Student: One lysine on a helix of the target, a DUF3052 domain-containing protein from a Flavobacteriaceae bacterium, is surrounded by nanobody side chains.

The target sequence is: MTKRSSTTPLYKKLGITNDSNILVLNSPKSYIDFFSDFPVNVNIHITENRRQFEFIHVFVQTTEELEMFFKIAKKSLNNKGLLWISWPKKTSKIVSELDKFMILKYGLANGLVDTKVVSVDENWSGHKFVVRLCDRG

The starting nanobody is: QVKLQESGGGLVQPGESLTLSCAVSVRVSDFKYAGWYRQAPGKQREMVASIFSSGFAIYLDSVKGRFTVSRDNTKNTVKLQMNSLKPEDTAIYYCNAGSGTGSDNEEYWGQGTQVTVSS

How do they meet?

Tutor: That is the target's Lys105, numbering each chain sequentially rather than by an antibody scheme. It hydrogen-bonds to the binder's Tyr37 and lies against the binder's Tyr33, Met47, Phe52 and Ile58. The target's Phe101, Met102 and Tyr106 offer hydrophobic surface nearby. All structures and binding effects here are computed, so they are presumably reasonable guesses, but not measurements. Each trial alters the parent, meaning the best design so far.

Student: What do S54R and I58Q do in CDR2?

Tutor: Predicted binding is greatly reduced. In the parent, Ser54 grazes the target's Glu97 and Met102, while Ile58 rests on its Lys105 and Tyr106. The variant cannot be placed reliably, so I can only infer that arginine crowds the interface or that polar glutamine replaces isoleucine poorly.

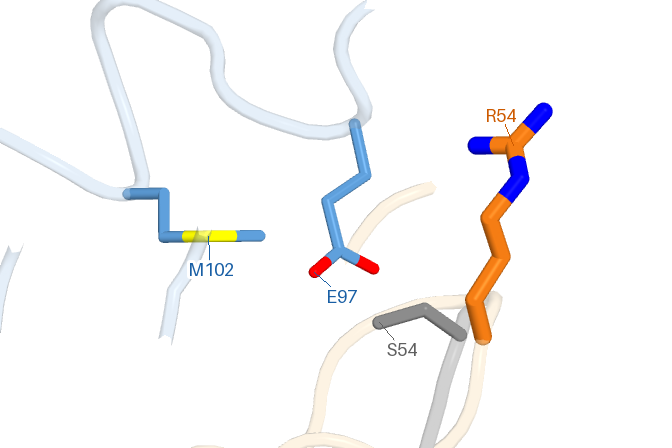
S54R is overlaid on the parent's pose near target Glu97 and Met102, with the old side chain gray, the new one orange and target residues blue. In every panel, a dashed line is a polar contact in that particular model; the discussion ignores those that don't recur across predictions.

Student: What about I58W, with S103Q in CDR3?

Tutor: Computed binding goes down, and no dependable pose emerges. Tryptophan keeps binder position 58 hydrophobic but may be too bulky beside the target's Lys105 and Tyr106. The binder's Ser103 only brushes the target's Lys100, though its replacement could contribute.

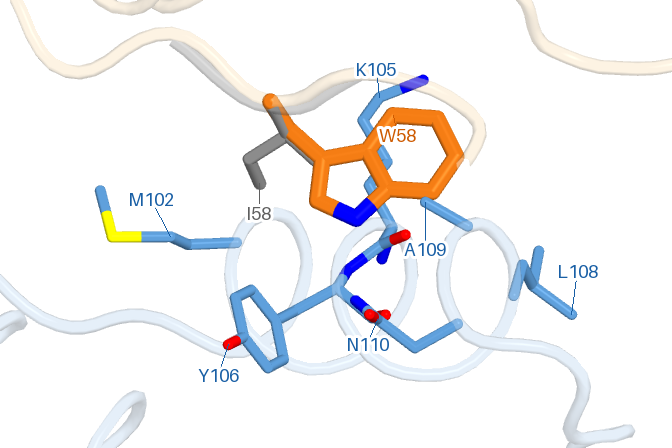
I58W is overlaid on the parent's pose near target Lys105, Tyr106 and Ala109.

Student: And F52N with Y59W, both in CDR2?

Tutor: That variant is predicted to bind far more weakly, and its placement is uncertain. The parent's Phe52 spans the target's Phe101, Met102 and Lys105, a surface that small, polar asparagine probably cannot cover. Its Tyr59 hardly reaches the target's Ala109, but the two effects cannot be separated.

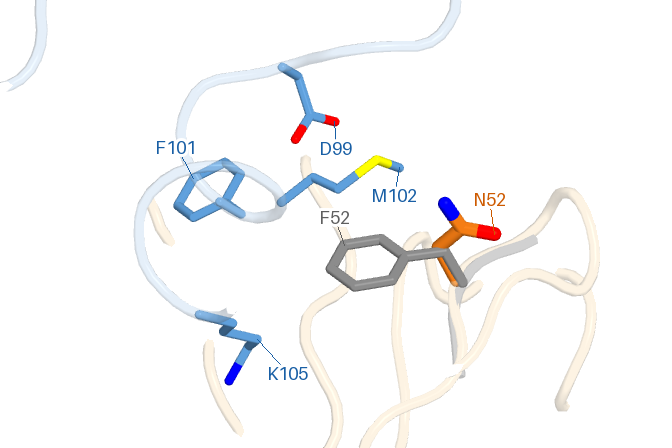
F52N is overlaid on the parent's pose near target Phe101, Met102 and Lys105.

Student: How do Y33I in CDR1 and N105D in CDR3 fare?

Tutor: Predicted affinity decreases sharply. The binder's Tyr33 lies against the target's Phe101 and Lys105, and the binder's Asn105 also touches that phenylalanine. Losing the flat ring at position 33 is a plausible cause, though there is no trustworthy pose to check.

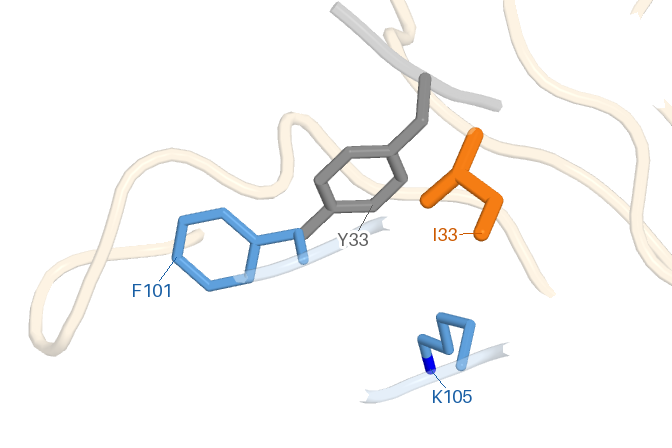
Y33I is shown beside target Phe101 and Lys105.

Student: What happens with S50R in CDR2 and N105S?

Tutor: The pair is computed to be very unfavorable, with no settled arrangement. The binder's Ser50 sits just within reach of the target's Lys105, so arginine may push bulk and positive charge toward that lysine. Serine at binder position 105 might also lose contact with the target's Phe101.

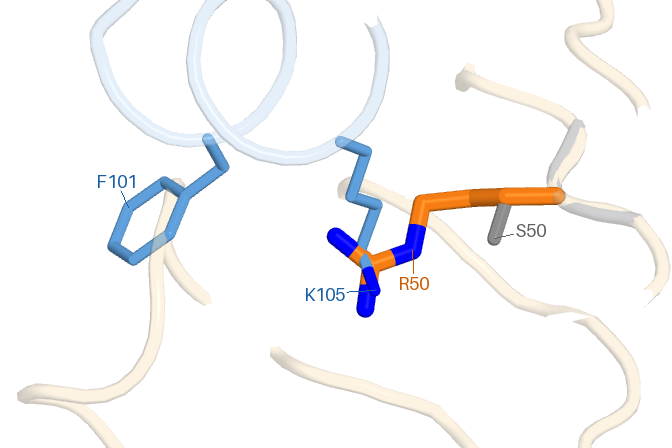
S50R is overlaid on the parent's pose near target Phe101 and Lys105.

Student: And K32S in CDR1 with I58K?

Tutor: Computed binding goes down steeply. Serine cannot keep the salt bridge between the binder's Lys32 and the target's Asp99, and lysine at position 58 would put a like charge beside the target's Lys105. Either could matter, since the new contacts are unresolved.

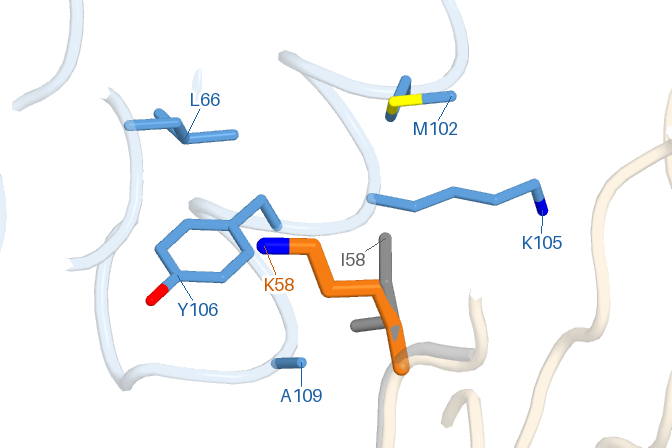
I58K is overlaid on the parent's pose near target Lys105 and Tyr106.

Student: What comes of F56W and Y59I in CDR2?

Tutor: This design is predicted to bind more tightly and becomes the parent. The binder's Phe56 lies against the target's Thr63, Glu67, Met102 and Tyr106. Tryptophan occupies the same patch, reaches Leu66 as well, and hydrogen-bonds to Glu67, which its ring NH allows and phenylalanine cannot do. Binder position 59 still only grazes the target's Ala109, while the binder's Asp61 gains a backbone-to-backbone hydrogen bond with that alanine. Tryptophan's chemistry looks well suited, but the gain belongs to the pair.

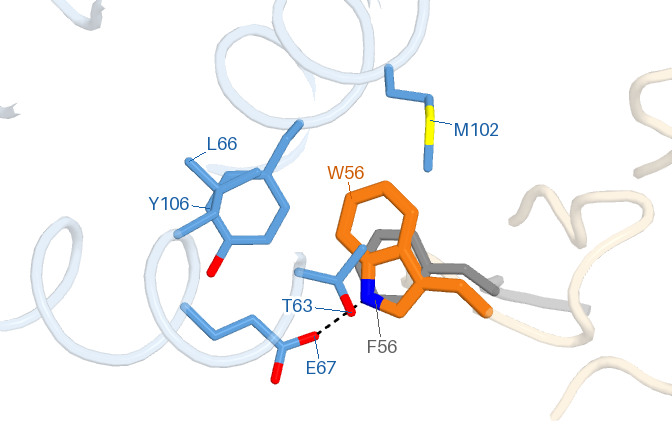
F56W is shown among target Thr63, Leu66, Glu67, Met102 and Tyr106.

Student: What do Y33E and W56I do to this parent?

Tutor: Predicted binding is greatly reduced, leaving no reliable pose. The binder gives up one ring against the target's Phe101 and Lys105 and another against its Met102 and Tyr106. Isoleucine probably fills less of that patch, and its side chain cannot hydrogen-bond to the target's Glu67.

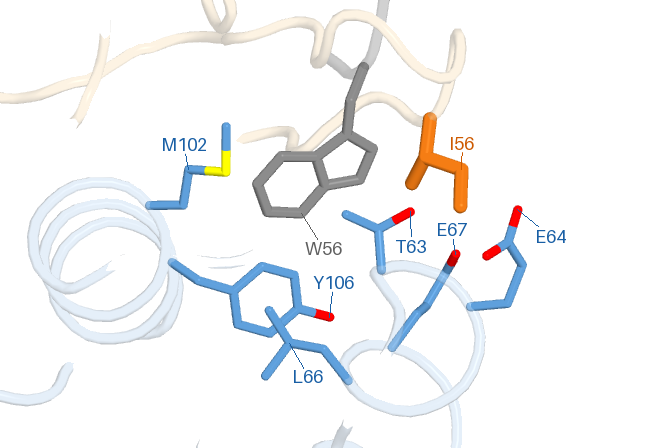
W56I is shown among target Thr63, Leu66, Glu67, Met102 and Tyr106.

Student: And W56Q alone?

Tutor: It is predicted to bind far more weakly, and cannot be placed with confidence. Glutamine could in principle donate a hydrogen bond to the target's Glu67, so a donor alone seems insufficient. The broad aromatic surface is probably what this position needs.

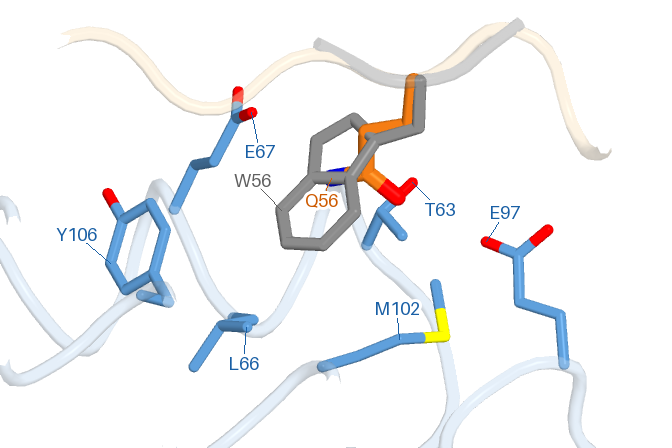
W56Q is overlaid on the parent's pose near target Leu66, Glu67, Met102 and Tyr106.

Student: What does Y33F do?

Tutor: Predicted affinity increases, and the change is carried forward. Phenylalanine lies against the target's Phe101 and Lys105 just as tyrosine does, and the binder's Asn96 gains a hydrogen bond to that lysine. Only a hydroxyl is removed, which may let the ring and its neighbors settle better around the lysine.

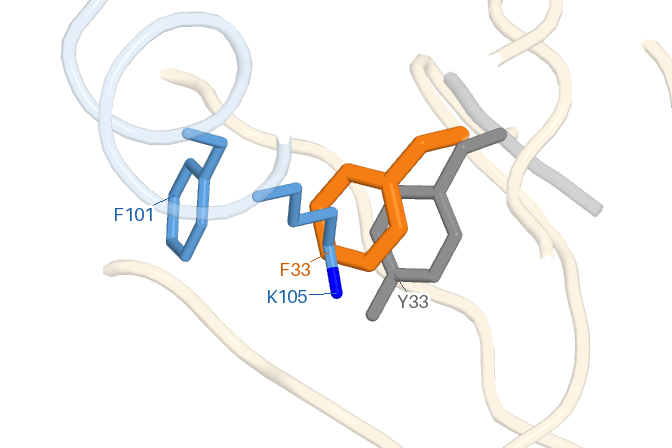
Y33F is shown beside target Phe101 and Lys105.

Student: How about F33E with F52M?

Tutor: Predicted binding is about unchanged, so the parent stays. The new Glu33 forms a salt bridge with the target's Lys105 but leaves its Phe101, and Met52 keeps only the target's Met102. The pose shifts, giving hydrogen bonds from the binder's Lys64 and Thr101 to the target's Asn110 and Asp99, respectively. Meanwhile, the binder's Tyr37 and Asn96 lose their hydrogen bonds to the central lysine, and its Met47 leaves the target's Ala109. Gains and losses appear to cancel.

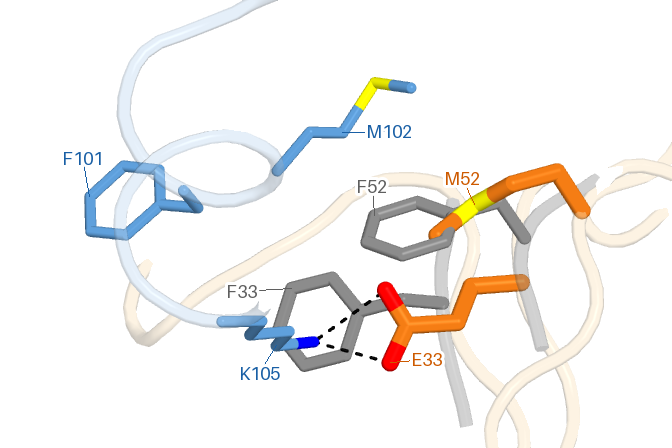
F52M and F33E are shown with target Phe101, Met102 and Lys105.

Student: What about I58F, with G100L in CDR3?

Tutor: Together they are computed to be strongly unfavorable, and the pose is uncertain. A rigid ring may not fit where the binder's Ile58 meets the target's Lys105 and Tyr106. Alternatively, the binder's Gly100, which skims the target's Phe101, may provide a backbone shape that leucine cannot adopt.

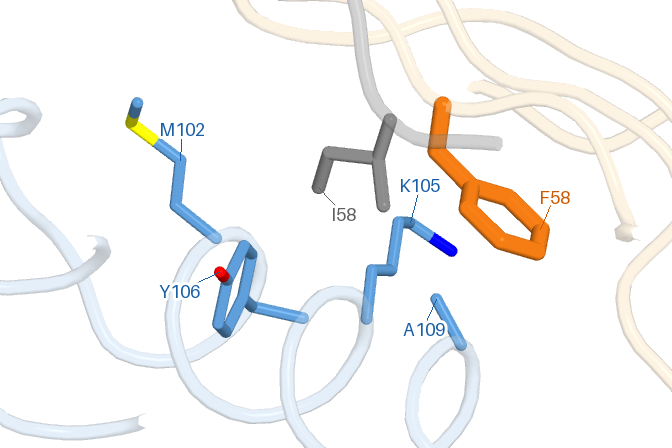
I58F is shown beside target Met102, Lys105, Tyr106 and Ala109.

Student: What does the charge reversal K32E do?

Tutor: Computed binding goes down. In this parent, Lys32 sits near a like charge, the target's Lys90, but glutamate ends up near another, the target's Asp99. One repulsion seems to be exchanged for a costlier one.

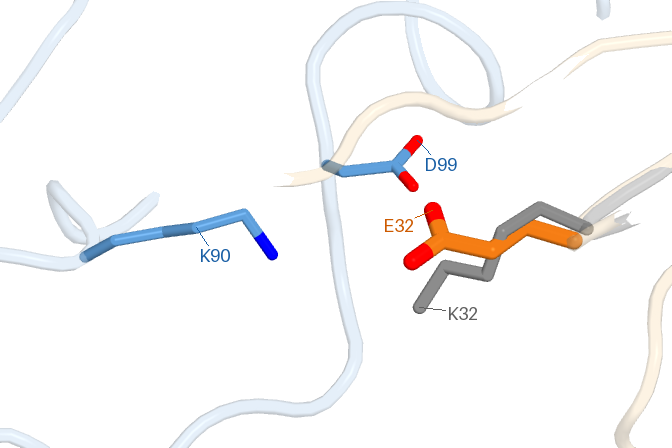
K32E is shown with target Lys90 and Asp99.

Student: And F31L in CDR1 with N105D?

Tutor: Computed binding goes up, and both changes enter the parent. The binder's Asn105 only brushes the target's Lys100 and Phe101 at this stage, whereas aspartate forms a salt bridge with that lysine. The binder's Asp104 and Glu107 also gain salt bridges, to the target's Lys90 and Lys105 respectively, so an acidic loop now meets a basic surface. Binder position 31 has no steady target contact before or after, though an indirect effect is possible. The earlier loss with N105D may therefore reflect its partner, Y33I, or the different parent.

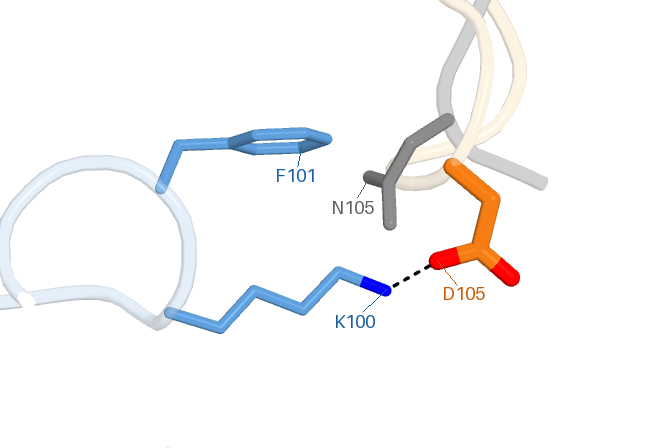
N105D is shown beside target Lys100 and Phe101.

Student: What follows from F33N with I58W?

Tutor: Predicted affinity decreases greatly, with no credible pose. Asparagine removes the ring facing the target's Phe101 and Lys105, without the charge that lets glutamate form a salt bridge there. Tryptophan may again crowd the target's Tyr106, although binder position 58 is not tested alone.

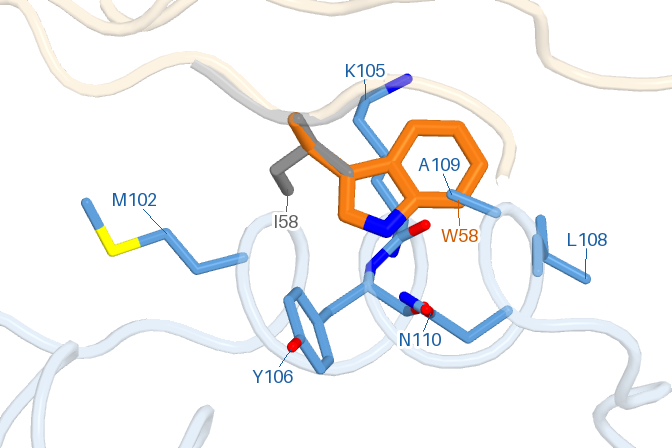
I58W is overlaid on the parent's pose near target Lys105, Tyr106 and Ala109.

Student: How do I59E in CDR2 and E107I in CDR3 compare?

Tutor: Predicted binding is essentially unchanged, and the parent is kept. Binder position 59 still hardly meets the target's Ala109. Ile107 keeps glutamate's contact with the target's Phe101 but loses the salt bridge to its Lys105. The binder's Asp104 also loses its bridge to the target's Lys90, while the binder's Asp105 settles against Phe101. Added packing may offset the lost charge pairs.

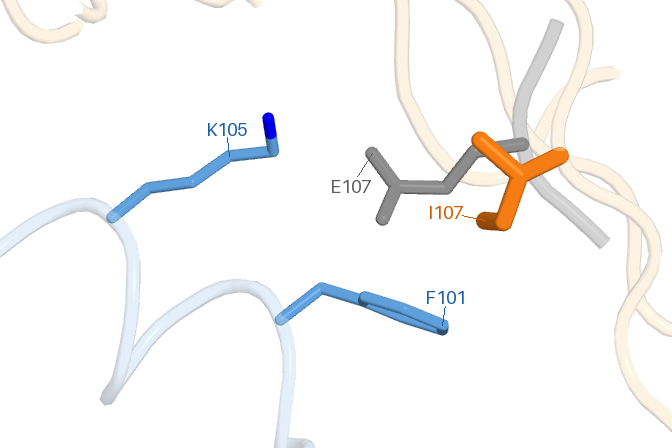
E107I is shown beside target Phe101 and Lys105.

Student: And F52I with D105S?

Tutor: That design is predicted to bind much more weakly. Ile52 touches the target's Met102 but lacks phenylalanine's reach to its Phe101 and Lys105. The binder's Ser105 rests on Phe101 instead of pairing with the target's Lys100. The binder's Glu107 also leaves Phe101, and its Asp104 loses the bridge to the target's Lys90. Separating the binder's Lys32 from Lys90 apparently cannot compensate.

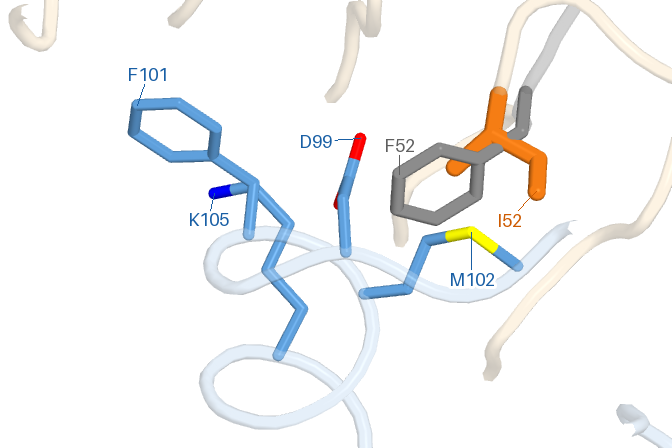
F52I is shown with target Asp99, Phe101, Met102 and Lys105.

Student: Which design comes out best overall?

Tutor: The one carrying F31L, Y33F, F56W, Y59I and N105D. It is predicted to bind far more tightly than the start, with a confidently modelled interface.

Its sequence is: QVKLQESGGGLVQPGESLTLSCAVSVRVSDLKFAGWYRQAPGKQREMVASIFSSGWAIILDSVKGRFTVSRDNTKNTVKLQMNSLKPEDTAIYYCNAGSGTGSDDEEYWGQGTQVTVSS

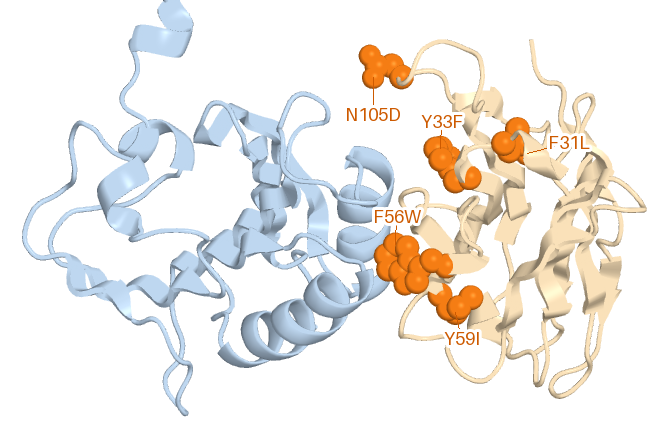
The final complex is shown with the target pale blue, the binder pale orange and side chains that differ from the start as orange spheres.

Student: So what does this target want from a binder?

Tutor: The predictions favor hydrophobic cover over the target's Phe101, Met102, Lys105 and Tyr106, supplied by the binder's Phe33, Met47, Phe52 and Ile58. At binder position 56 they favor tryptophan, combining a broad ring with a hydrogen bond to the target's Glu67. The target's Lys105 takes polar partners too, in the binder's Tyr37, Asn96 and Glu107, while the binder's Asp104 and Asp105 pair with the target's Lys90 and Lys100. Binder positions 59 and 107 appear more tolerant.

On the binder, the predictions argue against glutamate at 32 and glutamine at 56. Less certainly, because those changes come in pairs, they disfavor arginine at 50 or 54 and aromatic or polar replacements for Ile58. They also favor keeping the rings at 33 and 52, since only the shifted pose with Glu33 and Met52 breaks even without them.